# Nanobody variants against a plasmid stabilization system protein

The starting design is a 120-residue nanobody set against a mostly helical face of a plasmid stabilization system protein from Alphaproteobacteria. All structures and outcomes here are computed predictions, not laboratory measurements.

Target: MKRPVVWAADATRDALNILSHIAEDDPDVAERIVDLIKAAGTSLGEIPTGRPGPVSGTFEKSLAPLPWILCYAVDDVPDEQRILILRVIHTARSWPKDAWPEQT

Starting design: QLQLVESGGGLVQAGGSMRLSCAASGTEFIYWMGWHRQAPGKQRELVARISGISTKYDDSVKGRFTISRDNTKNTVYLQMNSLKVEDTAVYYCAARTYDIYDEDYKKLYWGQGTQVTVSS

Here is the predicted structure of the unmutated complex.
């Protein structure tokens, strides 16, 4: 079963920040990275393979060997289940529990 | 939607100089801009691009062409020095954008092109 994947505003901003930072030095690498991030997010709609995150109701999918994690929730809306990607975070930095974004 | 407006083309004698400008207008996030060219009967090829402080040039123009960017206005410039007859082509401004919400999340936009003709 394939679920729609929706990117929250914070996750979109995270991806743009990653892209712009890497593209300052190497836009070809930046494009490869964002392709992998997008594909990983898309794959959560097919099989949500993440482990439970630090905030109840959230999950984390490692993008190893890349140093990022997709943070997501399963959004139960009437008549369909969706994957809501909440953040894209760097593995060398952890976010405090109370800094998780609100679902939209 | 992104719109690219080119200016600065025309006729120049070999050995001369010319400066192209391209201004982007729109709300999409642009992560690189650059110039491609297409000579008659040839495929469109990269001339130069800029992303942040990183630049890339085709080998045939290194040392002669310089790409630069006005960060406050999404405008790029191509300074072309020591022009050769083989630089004759239609020059296209290009911009690469990103929108993760769009199925086609990486878009490449082109200007309408400006003719550069180098006469001997």
């Amino acid at each position: 079963m394939k679920r729609p994947v929706v990117w929250a505003a914070d996750a979109t901003r995270d991806a743009l920040n990653i892209l712009s930072h890497i593209a300052e030095d190497d836009p070809d690498v930046a494009e490869r990275i964002v392709d992998l991030i997008k594909a990983a997010g898309t794959s959560l709609g097919e099989i949500p393979t993440g482990r439970p995150g630090p905030v109840s109701g959230t999950f984390e999918k490692s993008l190893a060997p890349l140093p990022w994690i997709l943070c997501y929730a399963v959004d139960d809306v009437p008549d369909e289940q969706r994957i809501l990607i909440l953040r894209v975070i760097h593995t060398a930095r952890s976010w405090p529990k109370d800094a998780w974004p609100e679902q939209t | 939607q992104l719109q690219l407006v080119e200016s600065g083309g025309g006729l120049v004698q070999a050995g001369g100089s010319m400066r192209l400008s391209c201004a982007a207008s729109g709300t999409e996030f642009i992560y690189w801009m650059g110039w491609h060219r297409q000579a008659p009967g040839k495929q469109r090829e990269l001339v130069a691009r800029i992303s942040g402080i990183s630049t890339k040039y085709d080998d045939s123009v290194k040392g002669r062409f310089t790409i630069s960017r006005d960060n406050t206005k999404n405008t790029v410039y191509l300074q072309m020095n020591s022009l050769k007859v083989e630089d004759t082509a239609v020059y296209y401004c290009a911009a690469r954008t990103y929108d993760i919400y769009d199925e086609d999340y990486k878009k490449l936009y082109w200007g309408q092109g400006t003719q550069v003709t180098v006469s001997s």

Numbering is sequential along each chain. CDR1 lies against target L16, L19 and S20, CDR2 follows A23 to D28, and CDR3 reaches W7, T12, E31, V34, D35 and K38. Each candidate makes swaps in the template, the best binder so far, beginning with this design.

## 1. F29->E/G52->R/R96->N

F29 rests on target L16, L19 and S20, G52 grazes E24, and R96 forms a salt bridge with E31. What is the predicted binding consequence?

Result: Decline. No reliable pose emerges. Placing a charge beside leucines and removing a salt bridge may both hurt.

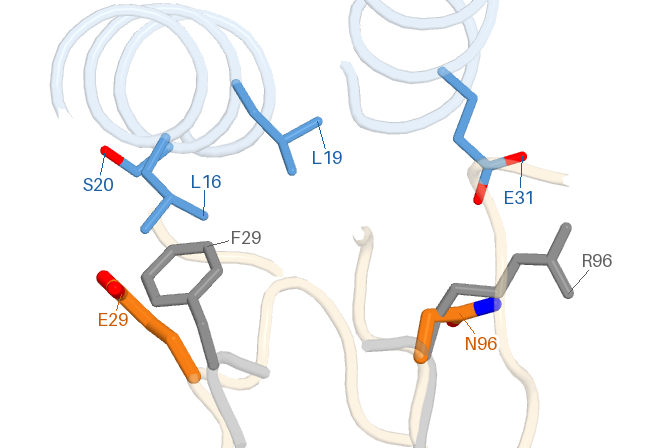
F29->E/R96->N overlaid on the template's pose near target L16, L19, S20 and E31, with old side chains gray, new ones orange and target residues blue. Each close-up shows one of several predicted models, with close polar atoms joined by dashes; only those that persist from model to model count as bonds in the text.

## 2. R96->G/I100->V/D102->E

R96 pairs with target E31, I100 nestles against W7, T12 and K38, and D102 brushes K38. Could these swaps tighten the hold?

Result: No, a looser hold is predicted. The placement is uncertain, but glycine cannot replace the salt bridge, and valine offers less nonpolar surface.

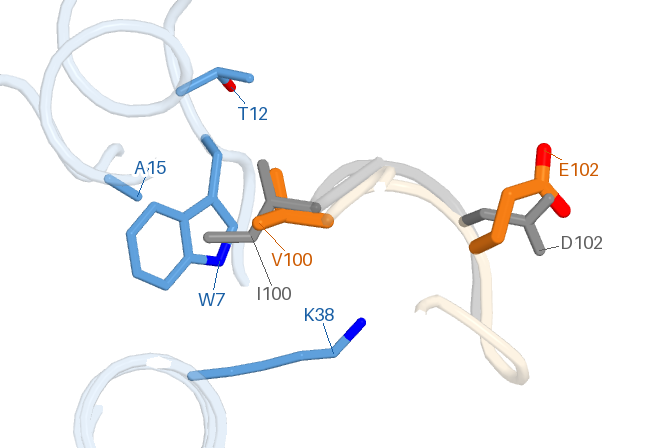
I100->V/D102->E near target W7, T12, A15 and K38.

## 3. S54->E/Y101->W/Y105->I

S54 hydrogen-bonds to target E24 and D25, Y101 to W7 and T12, and Y105 to D35. Are these swaps bad news for binding?

Result: Yes, the prediction is bad news, with no dependable pose. Glutamate may be repelled by the acidic target residues nearby, and isoleucine lacks tyrosine's hydroxyl.

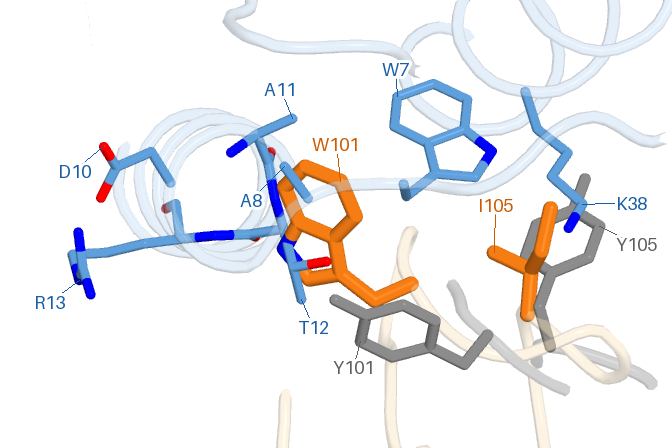
Y101->W/Y105->I overlaid on the template's pose near target W7, T12 and K38.

## 4. F29->S/I53->V/K106->G

F29 covers target L16, L19 and S20, I53 skims E24 and D25, and K106 forms a salt bridge with D35. Would these swaps compromise the hold?

Result: Yes, the modelled hold weakens. The pose is unresolved, though losing a ring and a positive charge could explain the decline.

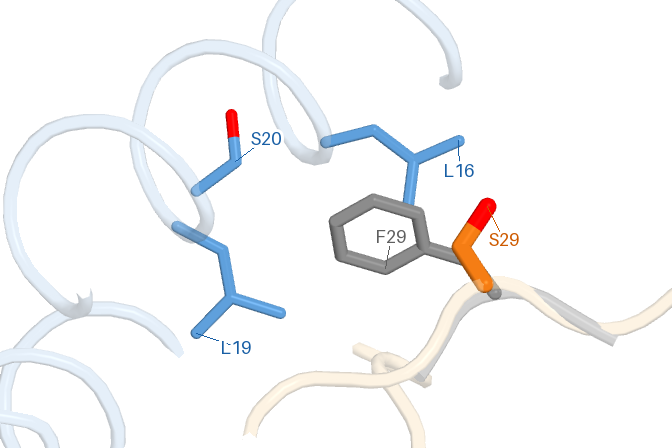
F29->S overlaid on the template's pose near target L16, L19 and S20.

## 5. S51->H/S54->T/Y105->F

S51 and S54 hydrogen-bond to the target backbone from A23 to D25, and Y105 bonds to D35. Which word describes the predicted effect on binding?

Result: Decline. The new contacts cannot be trusted. Larger side chains may crowd the target backbone, and phenylalanine has no hydroxyl to offer.

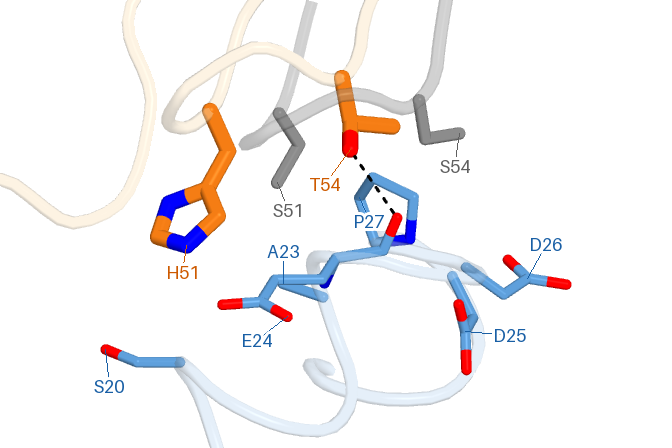
S51->H/S54->T near target A23, E24, D25 and P27.

## 6. F29->W/Y31->V/I100->R

F29 lies on target L16, L19 and S20, Y31 touches L19 and hydrogen-bonds to E31, and I100 meets W7, T12 and K38. Could this candidate hold more tightly?

Result: No, the computed hold is looser, without a settled pose. Valine cannot make tyrosine's hydrogen bond, and arginine may sit poorly beside positive target K38.

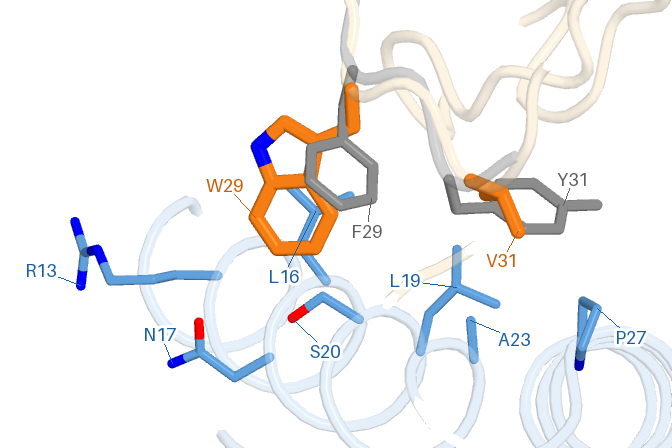
F29->W/Y31->V overlaid on the template's pose near target L16, L19, S20 and A23.

## 7. Y31->K/Y101->L/K106->Y

Y31 hydrogen-bonds to target E31 and Y101 to W7 and T12, while K106 pairs with D35. Does this combination spell trouble for binding?

Result: Yes, predicted binding suffers. Disrupted polar contacts are a plausible cause, but the pose is too uncertain to show which matter.

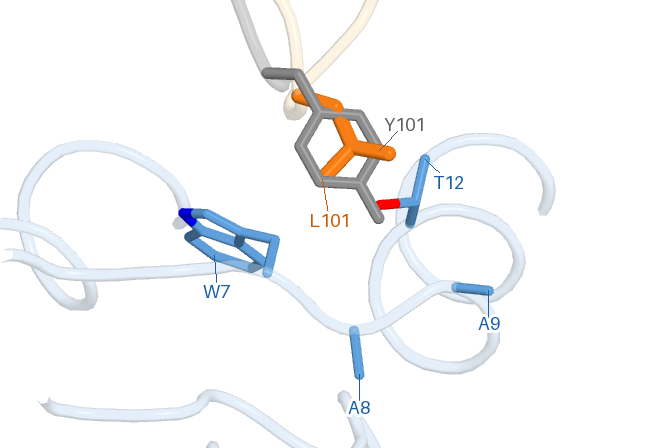
Y101->L overlaid on the template's pose near target W7, A8, A9 and T12.

## 8. R49->G/R96->T/K106->R

R49, R96 and K106 form salt bridges with target D28, E31 and D35, respectively. Are these swaps likely to undermine the hold?

Result: Yes, it is expected to loosen. No convincing pose appears. Position 106 stays positive, but the other swaps probably leave target acids unpartnered.

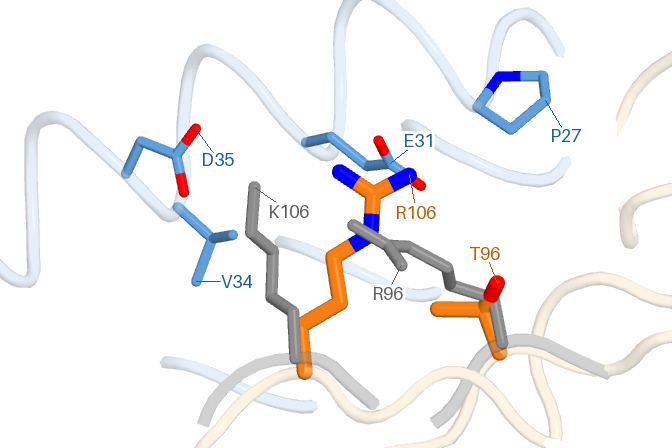
R96->T/K106->R overlaid on the template's pose near target P27, E31, V34 and D35.

## 9. F29->A/S51->Y/K106->N

F29 contacts target L16, L19 and S20, S51 bonds to the A23 backbone, and K106 pairs with D35. What happens to predicted binding?

Result: Decline, so the starting design remains the template. With the placement in doubt, lost packing, crowding and a missing charge are all possible causes.

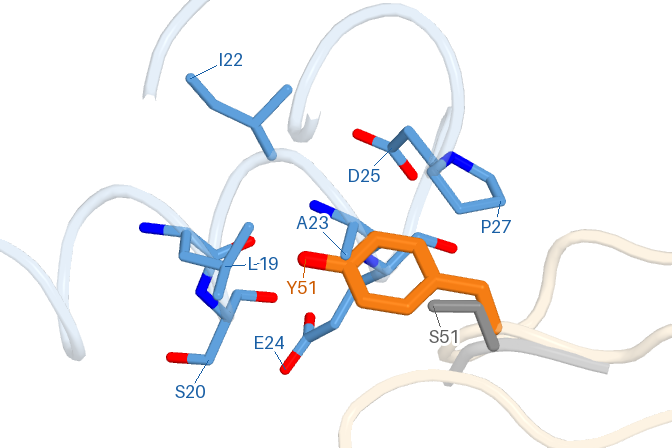
S51->Y overlaid on the template's pose near target A23, E24, D25 and P27.

## 10. I53->M/Y98->V/I100->W

I53 grazes target E24 and D25, Y98 lies on L16, L19 and V34, and I100 meets W7, T12 and K38. Could these swaps give a tighter hold?

Result: Yes, a far tighter hold is predicted, and this candidate becomes the template. W100 keeps the old contacts and adds target A15 and V34, while V98 retains only L16. M53 makes a backbone hydrogen bond with target E24. The large tryptophan may compensate for the smaller valine, though no swap is tested alone.

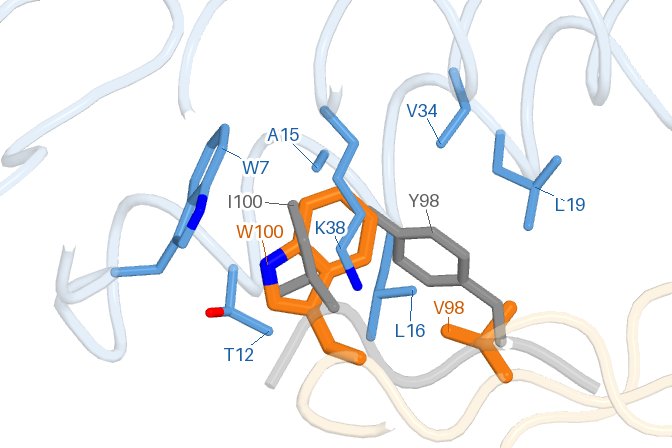
Y98->V/I100->W near target W7, T12, A15, L16, V34 and K38.

## 11. V98->F/W100->I/Y101->S

V98 touches target L16, W100 spans W7, T12, A15, V34 and K38, and Y101 hydrogen-bonds to W7 and T12. Is changing them bad news for binding?

Result: No, predicted binding is far better, and this candidate becomes the template. F98 covers target A15, L16, L19 and V34, and I100 keeps tryptophan's contacts except V34. S101 loses the hydrogen bonds, so they appear dispensable here. A nonpolar ring at 98 probably suits the hydrophobic patch, although the credit cannot be separated.

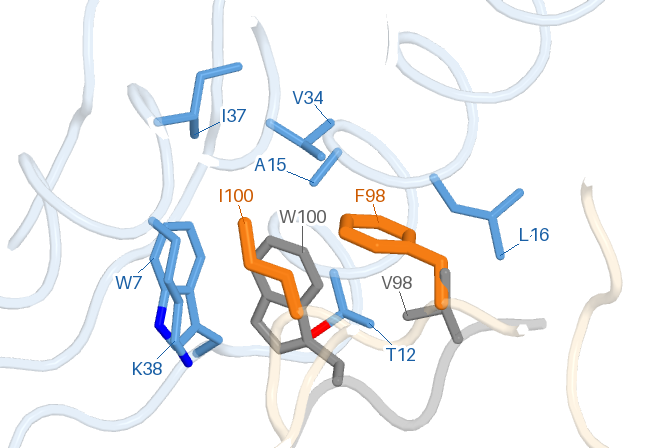
V98->F/W100->I near target W7, T12, A15, L16, V34 and K38.

## 12. F29->H/S54->F/F98->L

F29 now rests on target L16 and S20, S54 bonds to the D25 backbone, and F98 covers A15, L16, L19 and V34. Would these swaps compromise the hold?

Result: Yes, the modelled hold is far weaker. L98 keeps only target L19, and F54 lies along D25, D26 and P27 without the hydrogen bond. H29 touches target L16 and bonds to S20, apparently too little compensation.

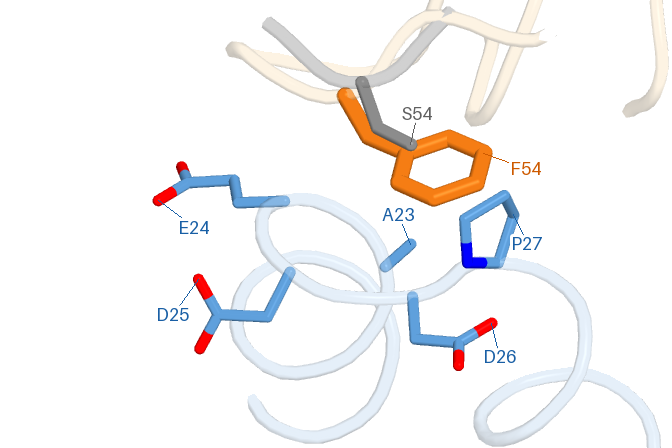
S54->F near target A23 through P27.

## 13. Y31->V/F98->L/I100->M

Y31 engages target L19 and E31, F98 covers the hydrophobic patch, and I100 meets W7, T12, A15 and K38. Which word sums up the predicted binding change?

Result: Decline, and a large one. V31 merely brushes target A23, and neither L98 nor M100 packs against A15. Most other packing survives, so losing Y31's contacts may be a major cost.

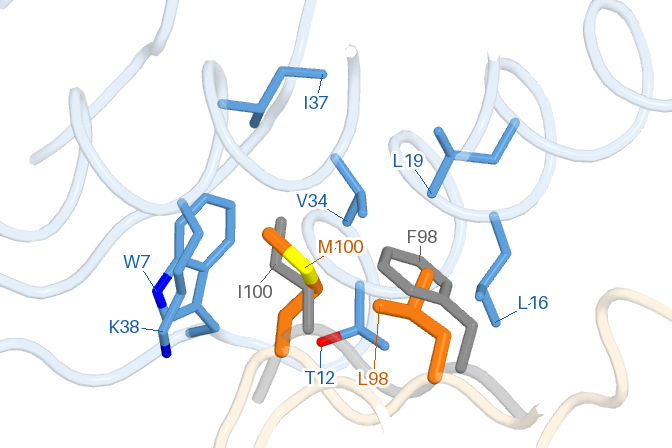
F98->L/I100->M near target W7, T12, L16, L19, V34 and K38.

## 14. W32->N/S51->H/M53->H

W32 hydrogen-bonds to target E31, S51 bonds to the A23 backbone and touches P27, and M53 now only grazes E24. Could these swaps strengthen the hold?

Result: No, the predicted hold is far looser. N32 makes no lasting contact, and both histidines hardly reach the target. Binder Y31 and R49 lose their acidic partners, while F29 gains target A9, T12 and R13, suggesting that the binder shifts.

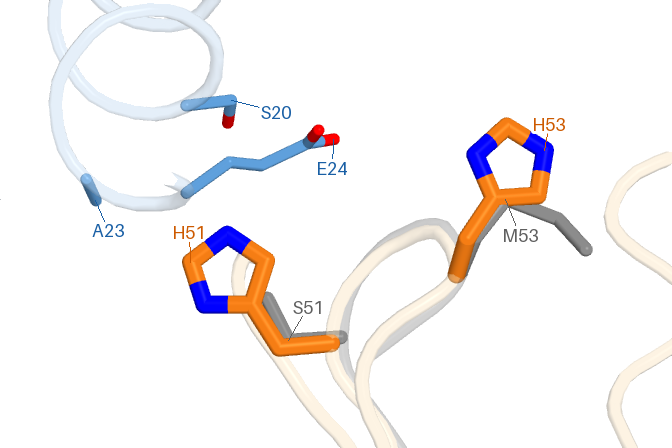
S51->H/M53->H near target S20, A23 and E24, with the template overlaid on the new pose.

## 15. S51->T/R96->H/E103->A

S51 engages target A23 and P27, R96 pairs with E31, and E103 skims K38. Are these swaps bad news for binding?

Result: Yes, computed binding is far worse. T51 touches target A23 without the hydrogen bond, and H96 offers E31 a hydrogen bond in place of a salt bridge. Either loss could outweigh binder S54's added contacts with target E24.

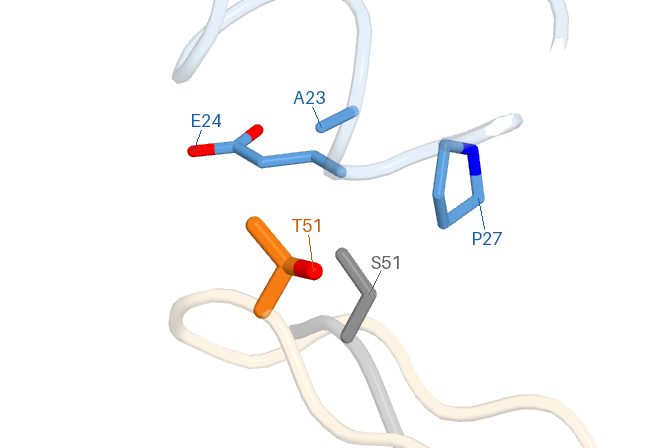
S51->T near target A23, E24 and P27.

## 16. R49->L/M53->I/K56->Q

R49 forms a salt bridge with target D28, while M53 and K56 lightly touch E24 and D28, respectively. Would the hold likely suffer?

Result: Yes, it is predicted to weaken greatly. L49 only brushes target P27, and I53 and Q56 make no consistent contact. Removing positive charge near target D28 is the likely cause, even though binder K106 gains a salt bridge with E31.

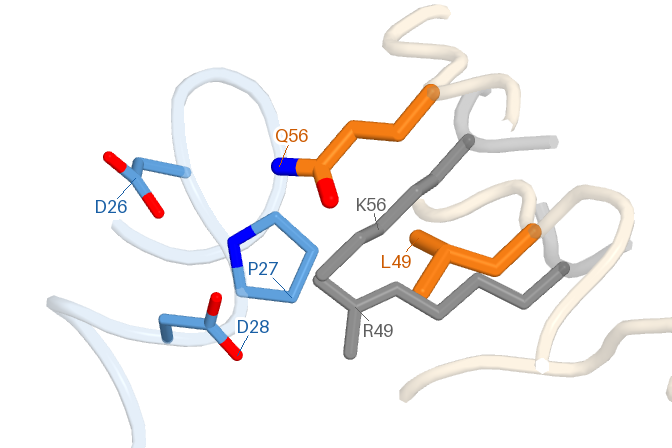
R49->L/K56->Q near target D26, P27 and D28.

## What the target wants

Candidate 11 is the best design overall. It differs from the start by I53->M/Y98->F/Y101->S and has a confidently modelled interface with far better predicted binding.

Final design: QLQLVESGGGLVQAGGSMRLSCAASGTEFIYWMGWHRQAPGKQRELVARISGMSTKYDDSVKGRFTISRDNTKNTVYLQMNSLKVEDTAVYYCAARTFDISDEDYKKLYWGQGTQVTVSS

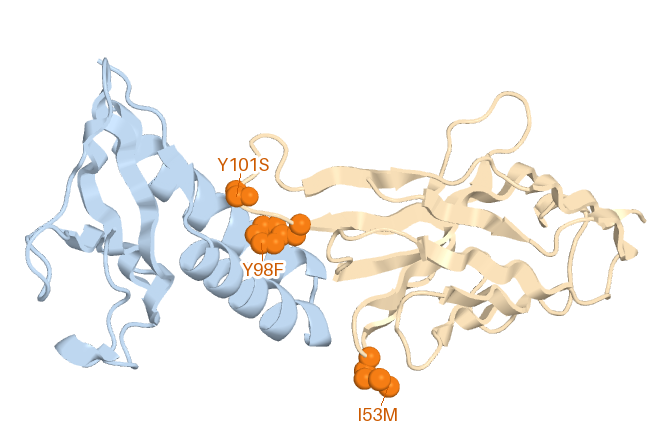
The final complex, with the target pale blue, the binder pale orange and side chains that differ from the start as orange spheres.

Because the swaps come in groups, preferences at single positions are inferences. The predictions favor hydrophobic cover from CDR3: F98 over target A15, L16, L19 and V34, and I100 against W7, T12, A15 and K38. Valine at 98 can serve alongside tryptophan at 100, whereas both candidates with leucine at 98 fare far worse. A small serine suffices at binder position 101. In CDR1, aromatic F29 and Y31 cover the target's leucines, and Y31 and W32 hydrogen-bond to target E31.

Around this core, the predictions favor positive R49, R96 and K106 facing target D28, E31 and D35, with Y105 also bonding to D35. Small serines at binder positions 51 and 54 suit the target backbone at A23 and D25. The changes to avoid are enlarging those serines, removing the positive charges, and replacing the CDR1 aromatics with small or polar side chains.